An arginine on one strand of the twitching motility protein PilT, from Bacillota, marked the site studied here, between a loop bearing a tyrosine and a histidine and a largely hydrophobic helical surface. An 88-residue minibinder was mutated against this site, each round starting from the best design so far, the template. All structures and binding outcomes were computed, and none was measured.

Target sequence: MVRLIMGTKGSGKTKQLIELINNAAKDEPGHVVCIEANRNMTYDIHYHIRLIDAQEYKLDNYDLYRGFISGLYAGNYDISHVFIDNLLKTVGQGINGETEAFLNWLDAFGERNGIKFTVTISADVSAATEGMQKFL

Starting binder: GKKEEIKEIKRIIEELFREAKVYWKAQEKKAAKYALVNFLLKENGNSSEKLKRLRDNIFEMRFRLNKKERKIEREIREYERLLKELEQ

Here is the predicted structure of the unmutated complex.
Amino acid sequence: MVRLIMGTKGSGKTKQLIELINNAAKDEPGHVVCIEANRNMTYDIHYHIRLIDAQEYKLDNYDLYRGFISGLYAGNYDISHVFIDNLLKTVGQGINGETEAFLNWLDAFGERNGIKFTVTISADVSAATEGMQKFL
Amino acid sequence: GKKEEIKEIKRIIEELFREAKVYWKAQEKKAAKYALVNFLLKENGNSSEKLKRLRDNIFEMRFRLNKKERKIEREIREYERLLKELEQ
Repeated sequence: MVRLIMGTKGSGKTKQLIELINNAAKDEPGHVVCIEANRNMTYDIHYHIRLIDAQEYKLDNYDLYRGFISGLYAGNYDISHVFIDNLLKTVGQGINGETEAFLNWLDAFGERNGIKFTVTISADVSAATEGMQKFL
Repeated sequence: GKKEEIKEIKRIIEELFREAKVYWKAQEKKAAKYALVNFLLKENGNSSEKLKRLRDNIFEMRFRLNKKERKIEREIREYERLLKELEQ
């Protein structure tokens, strides 16, 4: 399952995301991971959350991002929920067909492995393509 | 007394969590290497036996790291259960 949250800066998206992450830390049966574009959430999220700085590993394309997620799961099959903050900033691209393909890949990967994904994109919801609508 | 036991158990949990984070960080780094090796294999049409062996080795090391982290997490859960009983 993939949940996509879109919104421009100032839309309240970050506050919403932090609340969802902290609720997941309380409610989820497994480990909760948050991959962020830069280290801005350390003081606002539960200390059991496994916070990862995407910039440290230069995940600047979707092939690298998919491999990283696969590698995380291989090292910790107890992961139940992955939050991906500010996806487009991390990969350094605008919304395109690879964005849709990545979200579809996450959905399939999550279905196979029992992982929920919550993804944020810093853009107005009107920028979502038709193929992205099902994740909103 | 009971307050001293609670304080000591919290200290032990904190130390165990700090140790577990070392293994978690190591697993992140291996996941990043796994991603890079897979990317390079894709660019080379999955033809490099050296890269395939490196990928397999990375996978094995991550498995060992996960086993160590899980042992620590079991200890943490045991102490957290004891703490909950003492605070009742």

The binder met the target through two helices, with positions 17 to 42 on the first and positions 59 to 80 on the second. All mutations were made in the binder.

## Round 1: Phe39Asn

In this binder, Phe39Asn was predicted to leave binding essentially unaltered. Phe39 had rested against target Asp63 and Leu64, which the smaller, polar asparagine only grazed, and binder Lys42 and Arg62 also lost some packing. The aromatic ring therefore seemed dispensable. The template was retained.

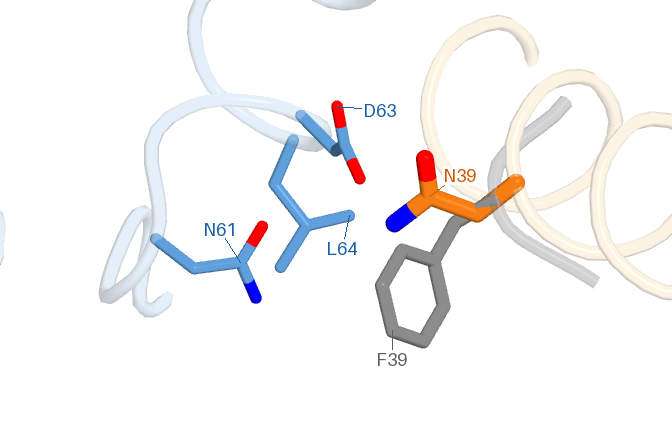
Phe39Asn beside target Asp63 and Leu64, with the old side chain in gray, the new one in orange and target residues in blue. Dashes in these pictures mark polar contacts in a single prediction; the description keeps to bonds found in a majority of the models.

## Round 2: Trp24Phe

When Trp24Phe was made, predicted binding to the target went down. Trp24 had lain against target Arg50, and phenylalanine kept that contact while also reaching target Ile52. The contacts alone did not explain the loss, although the larger, more electron-rich indole may be a better partner for an arginine. The mutation was discarded.

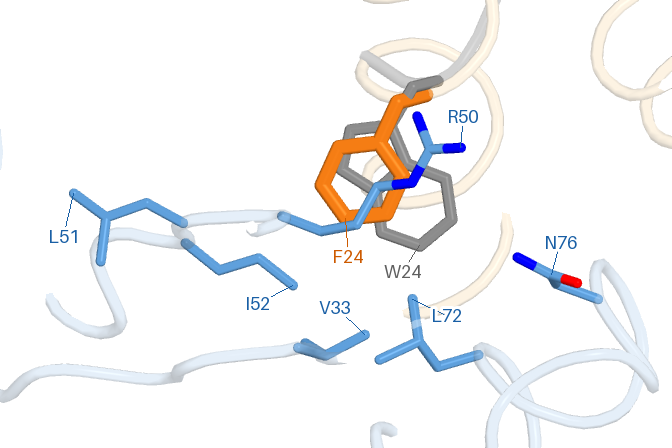
Trp24Phe with target Arg50, Ile52 and their neighbors.

## Round 3: Ala32Gly and Phe39Asn

The pairing of Ala32Gly and Phe39Asn had no clear effect on predicted binding. Without its methyl group, binder position 32 all but lost touch with target Tyr57 and Phe68, while Asn39 this time packed against target Asp63 and Leu64. Since Phe39Asn alone had been neutral, the methyl appeared to contribute little. The template stayed the same.

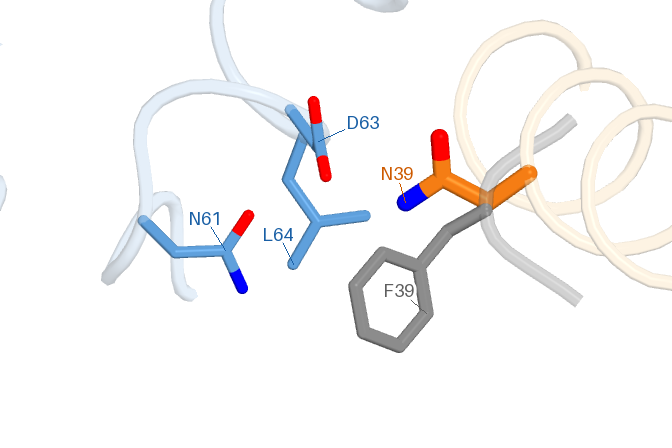
Phe39Asn near target Asn61, Asp63 and Leu64.

## Round 4: Glu28Trp and Lys29Tyr

In the computational screen, Glu28Trp with Lys29Tyr was predicted to weaken binding severely, and no reliable complex emerged. Glu28 had packed against target Ile52 and Tyr57 and hydrogen-bonded to the latter, whereas Lys29 had only brushed that tyrosine. Losing the hydrogen bond or introducing so much aromatic bulk could have been responsible. Neither mutation was kept.

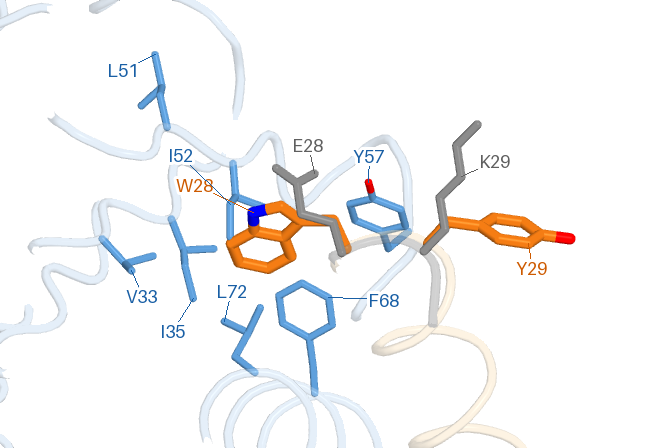
Glu28Trp and Lys29Tyr, laid onto the earlier design's pose, near target Ile52, Tyr57 and Phe68.

## Round 5: Glu28Lys and Asn66Ile

With Glu28Lys and Asn66Ile, the binder was expected to bind far less tightly, and it could not be placed with confidence. Lysine might have relieved the repulsion between binder Glu28 and target Glu56, but it could not accept a hydrogen bond from target Tyr57. Isoleucine replaced a polar residue that had touched target Gly75. Both variants lacking Glu28 had fared badly, which hinted at its importance without isolating it. The pair was dropped.

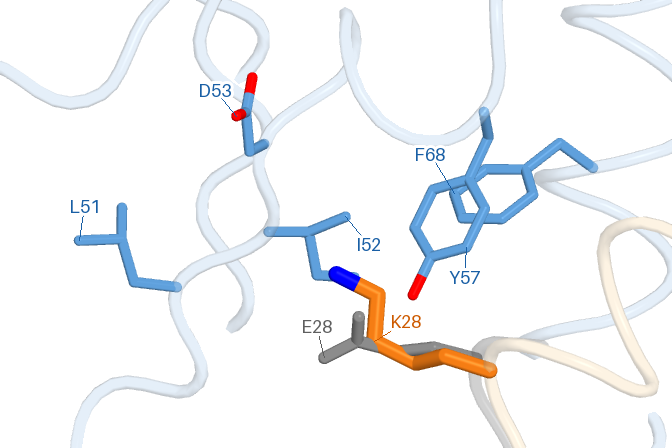
Glu28Lys, superimposed on the earlier design's pose, near target Ile52, Tyr57 and Phe68.

## Round 6: Ala35Pro and Phe59Val

The modelled interaction between the target and the Ala35Pro, Phe59Val variant suffered greatly, leaving no dependable pose. Ala35 had nestled against target Leu64, Gly67 and Phe68, and Phe59 against target Ala74. Proline lacks the backbone hydrogen that a helix needs, making it the likelier cause, though this round could not separate the two. The template was unchanged.

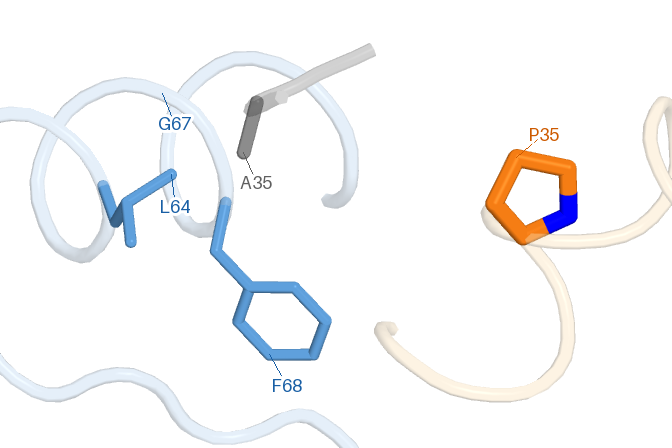
Ala35Pro, laid onto the earlier design's pose, with target Leu64, Gly67 and Phe68.

## Round 7: Asn66His

In this binder, Asn66His boosted predicted binding. Asparagine had packed only against target Gly75, whereas histidine extended to target Asn76 as well. A flat ring able to donate or accept hydrogen bonds plausibly suited this polar loop, covering more of it without presenting a purely greasy surface. This variant became the template.

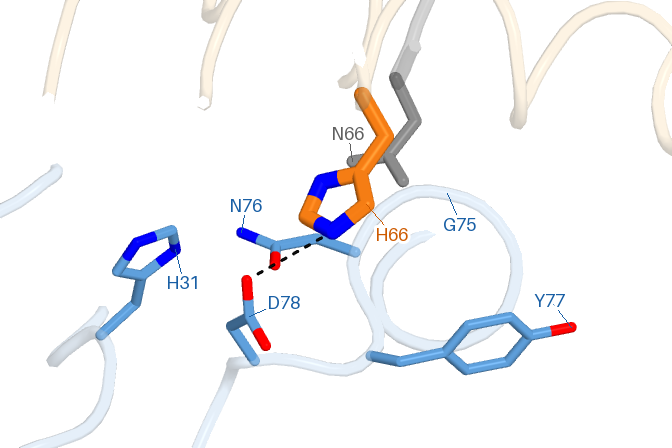
Asn66His beside target Gly75, Asn76, Tyr77 and Asp78.

## Round 8: Ala32Leu

On making Ala32Leu, computed binding went down. Leucine touched target Tyr57 and Phe68 just as alanine had, but binder Ala35 lost target Leu64 and binder Gln27 lost target Gly75, with only Tyr34 gaining a contact, to target Ala74. Given the earlier tolerance of glycine, the extra bulk had probably nudged the first helix out of its seat. Alanine was retained.

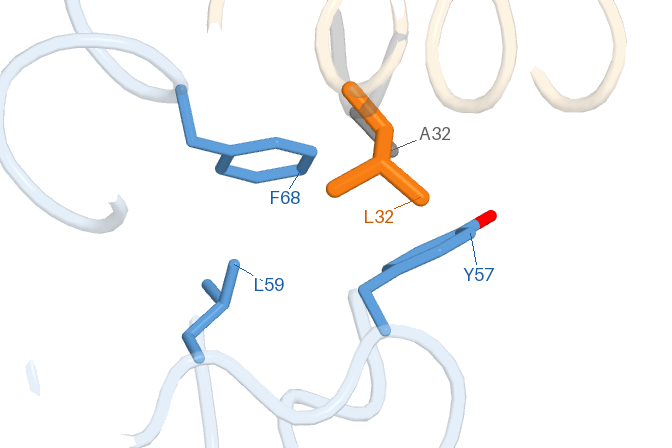
Ala32Leu facing target Tyr57, Leu59 and Phe68.

## Round 9: Trp24Phe

Trp24Phe, now on the His66 template, was strongly unfavorable for predicted binding. Phenylalanine again contacted target Arg50 and Ile52. On the second helix, however, binder Glu73 stopped packing against target His31, and Glu80 lost its hydrogen bond to target His48. Tryptophan may thus have helped to position both helices, and it was kept.

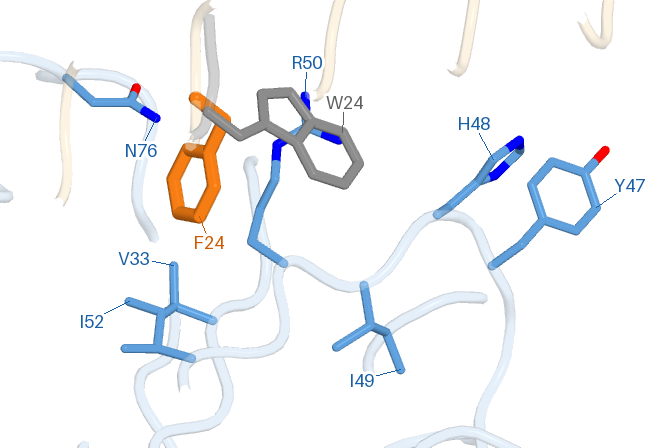
Trp24Phe among target His48, Arg50 and Ile52.

## Round 10: Glu80Asp

The screen predicted that Glu80Asp would weaken binding. Binder Glu80 had hydrogen-bonded to target Tyr47 and His48 and packed against the histidine, but aspartate held no lasting contact. Binder Glu73 also came near the like-charged target Asp78. Because the mutation preserved charge, the loss probably reflected a side chain one methylene too short. It was not adopted.

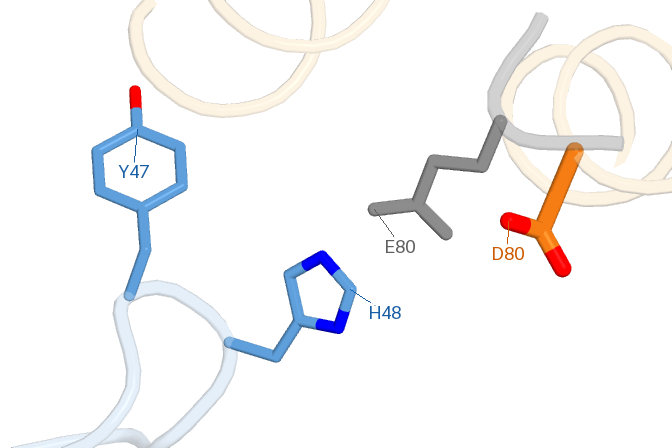
Glu80Asp near target Tyr47 and His48.

## Round 11: Phe17Gln and Ala32Ile

Carrying Phe17Gln and Ala32Ile, the binder was expected to bind much less tightly, and its placement became uncertain. Glutamine removed the ring that had packed against target Tyr47 and His48. Isoleucine added branched bulk facing target Tyr57 and Phe68, where leucine had already been unfavorable. Either change might have sufficed, and both were discarded.

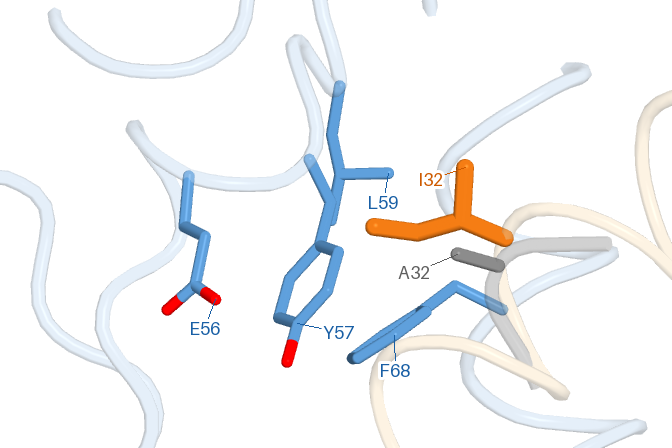
Ala32Ile, overlaid on the earlier design's pose, near target Tyr57 and Phe68.

## Round 12: Trp24Phe and Lys25Glu

For the Trp24Phe, Lys25Glu variant, the predicted interaction with the target suffered heavily, and no credible pose was found. Binder Lys25 had formed a salt bridge with target Glu56, which a glutamate would be expected to repel. Yet the loss of tryptophan beside target Arg50 had been very costly by itself on this template, so the price of the charge reversal remained unknown. The template stood.

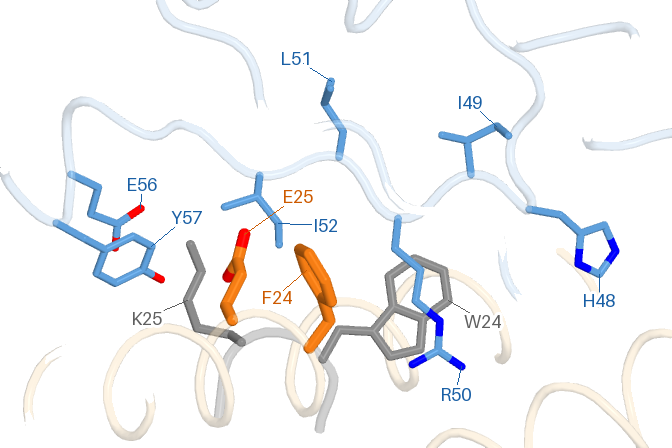
Trp24Phe and Lys25Glu, laid onto the earlier design's pose, with target Arg50, Glu56 and Tyr57.

## Round 13: Phe39Ile and Arg62Ala

In this binder, Phe39Ile together with Arg62Ala was predicted to boost binding. Isoleucine preserved the packing against target Asp63 and Leu64, while alanine largely gave up the arginine's contact with target Gly75. Binder Leu36 gained target Leu64, and binder Gln27 traded its contacts with Gly75 for a hydrogen bond to target Arg50. Trimming two large side chains may have let the helices settle, although neither could be credited alone. Both were carried forward.

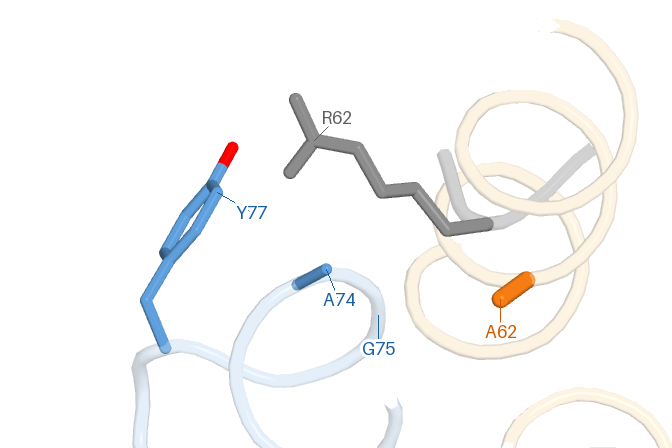
Arg62Ala beside target Ala74, Gly75 and Tyr77.

## Round 14: Ala35Val

Once Ala35Val was introduced, predicted binding fell sharply. Valine still touched target Gly67 and Phe68 but no longer Leu64, and binder Ala32, Leu36 and Ile39 lost contacts with target Phe68, Leu64 and Asp63, respectively. A glycine lets a partner helix approach closely, and the branched valine apparently wedged the two apart. The mutation was rejected.

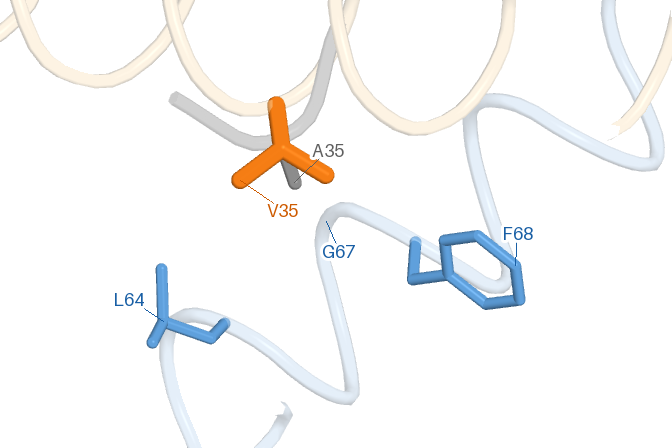
Ala35Val against target Leu64, Gly67 and Phe68.

## Round 15: Lys42Met and Phe59Val

The combination of Lys42Met and Phe59Val was favorable for predicted binding. Methionine gave up the salt bridge to target Asp63 and scarcely touched it, while valine maintained the packing against target Ala74. Binder Gln27, Leu36 and His66 each shed a contact, so the contacts offered no clear reason for the gain. The tolerance of Val59 did reinforce the suspicion of proline in round 6. Both mutations entered the template.

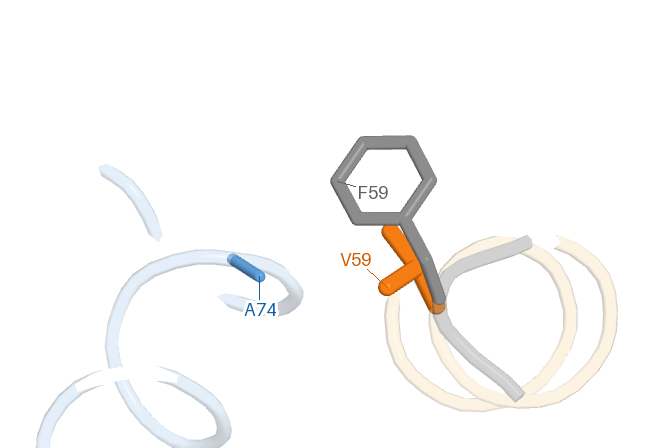
Phe59Val next to target Ala74.

## Round 16: Ile39Lys and Glu80Gln

In the screen, Ile39Lys with Glu80Gln was predicted to weaken binding. Lysine still packed against target Asp63 and Leu64 but formed no salt bridge. Glutamine failed to sustain the hydrogen bond and packing that binder Glu80 had made with target His48, and binder Glu73 lost its packing on target His31. The resemblance to Glu80Asp pointed toward position 80, though lysine may have contributed. Neither was kept.

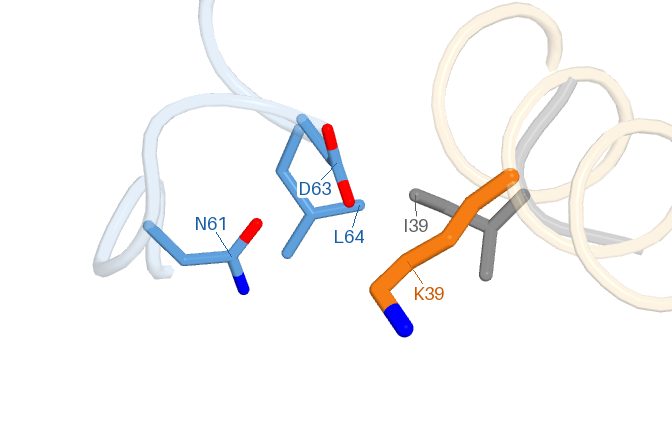
Ile39Lys near target Asn61, Asp63 and Leu64.

## The resulting design

The best design came from round 15 and carried Phe39Ile, Lys42Met, Phe59Val, Arg62Ala and Asn66His. It was predicted to bind far better than the starting binder, with a confidently modelled interface.

Final binder: GKKEEIKEIKRIIEELFREAKVYWKAQEKKAAKYALVNILLMENGNSSEKLKRLRDNIVEMAFRLHKKERKIEREIREYERLLKELEQ

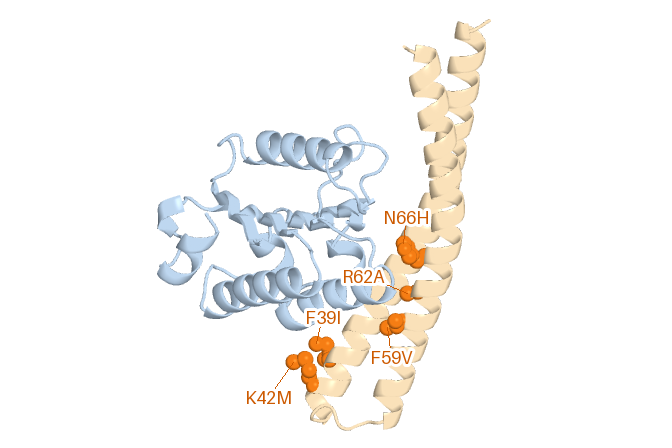
The whole final complex, with the target in pale blue, the binder in pale orange and side chains that differ from the start as orange spheres.

## What the target asked of a binder

The predictions favored small side chains where the first helix crossed target Gly67, Phe68 and Gly71. Binder positions 31, 32 and 35 were alanines, and single mutations argued against leucine at 32 and valine at 35. Proline in this helix also appeared best avoided. Nearby, position 39 did not need an aromatic ring.

Across target Arg50, the models preferred tryptophan to phenylalanine at binder position 24. Toward the polar target loop from Gly75 to Asp78, they preferred histidine to asparagine at 66, which finally hydrogen-bonded to Asn76 and Asp78. At target His48, they favored a glutamate at 80, with both its reach and probably its charge.

Binder Phe17 against target Tyr47 and His48, Lys25 paired with target Glu56, and Glu28 bonded to target Tyr57 seemed worth preserving, though each was replaced only alongside another mutation. Binder Glu69, Arg70, Glu73 and Arg77 supplied untested polar links to target Arg50, Asp78, His31 and His48, respectively. By contrast, the predictions required neither the salt bridge from position 42 nor large side chains at 59 and 62.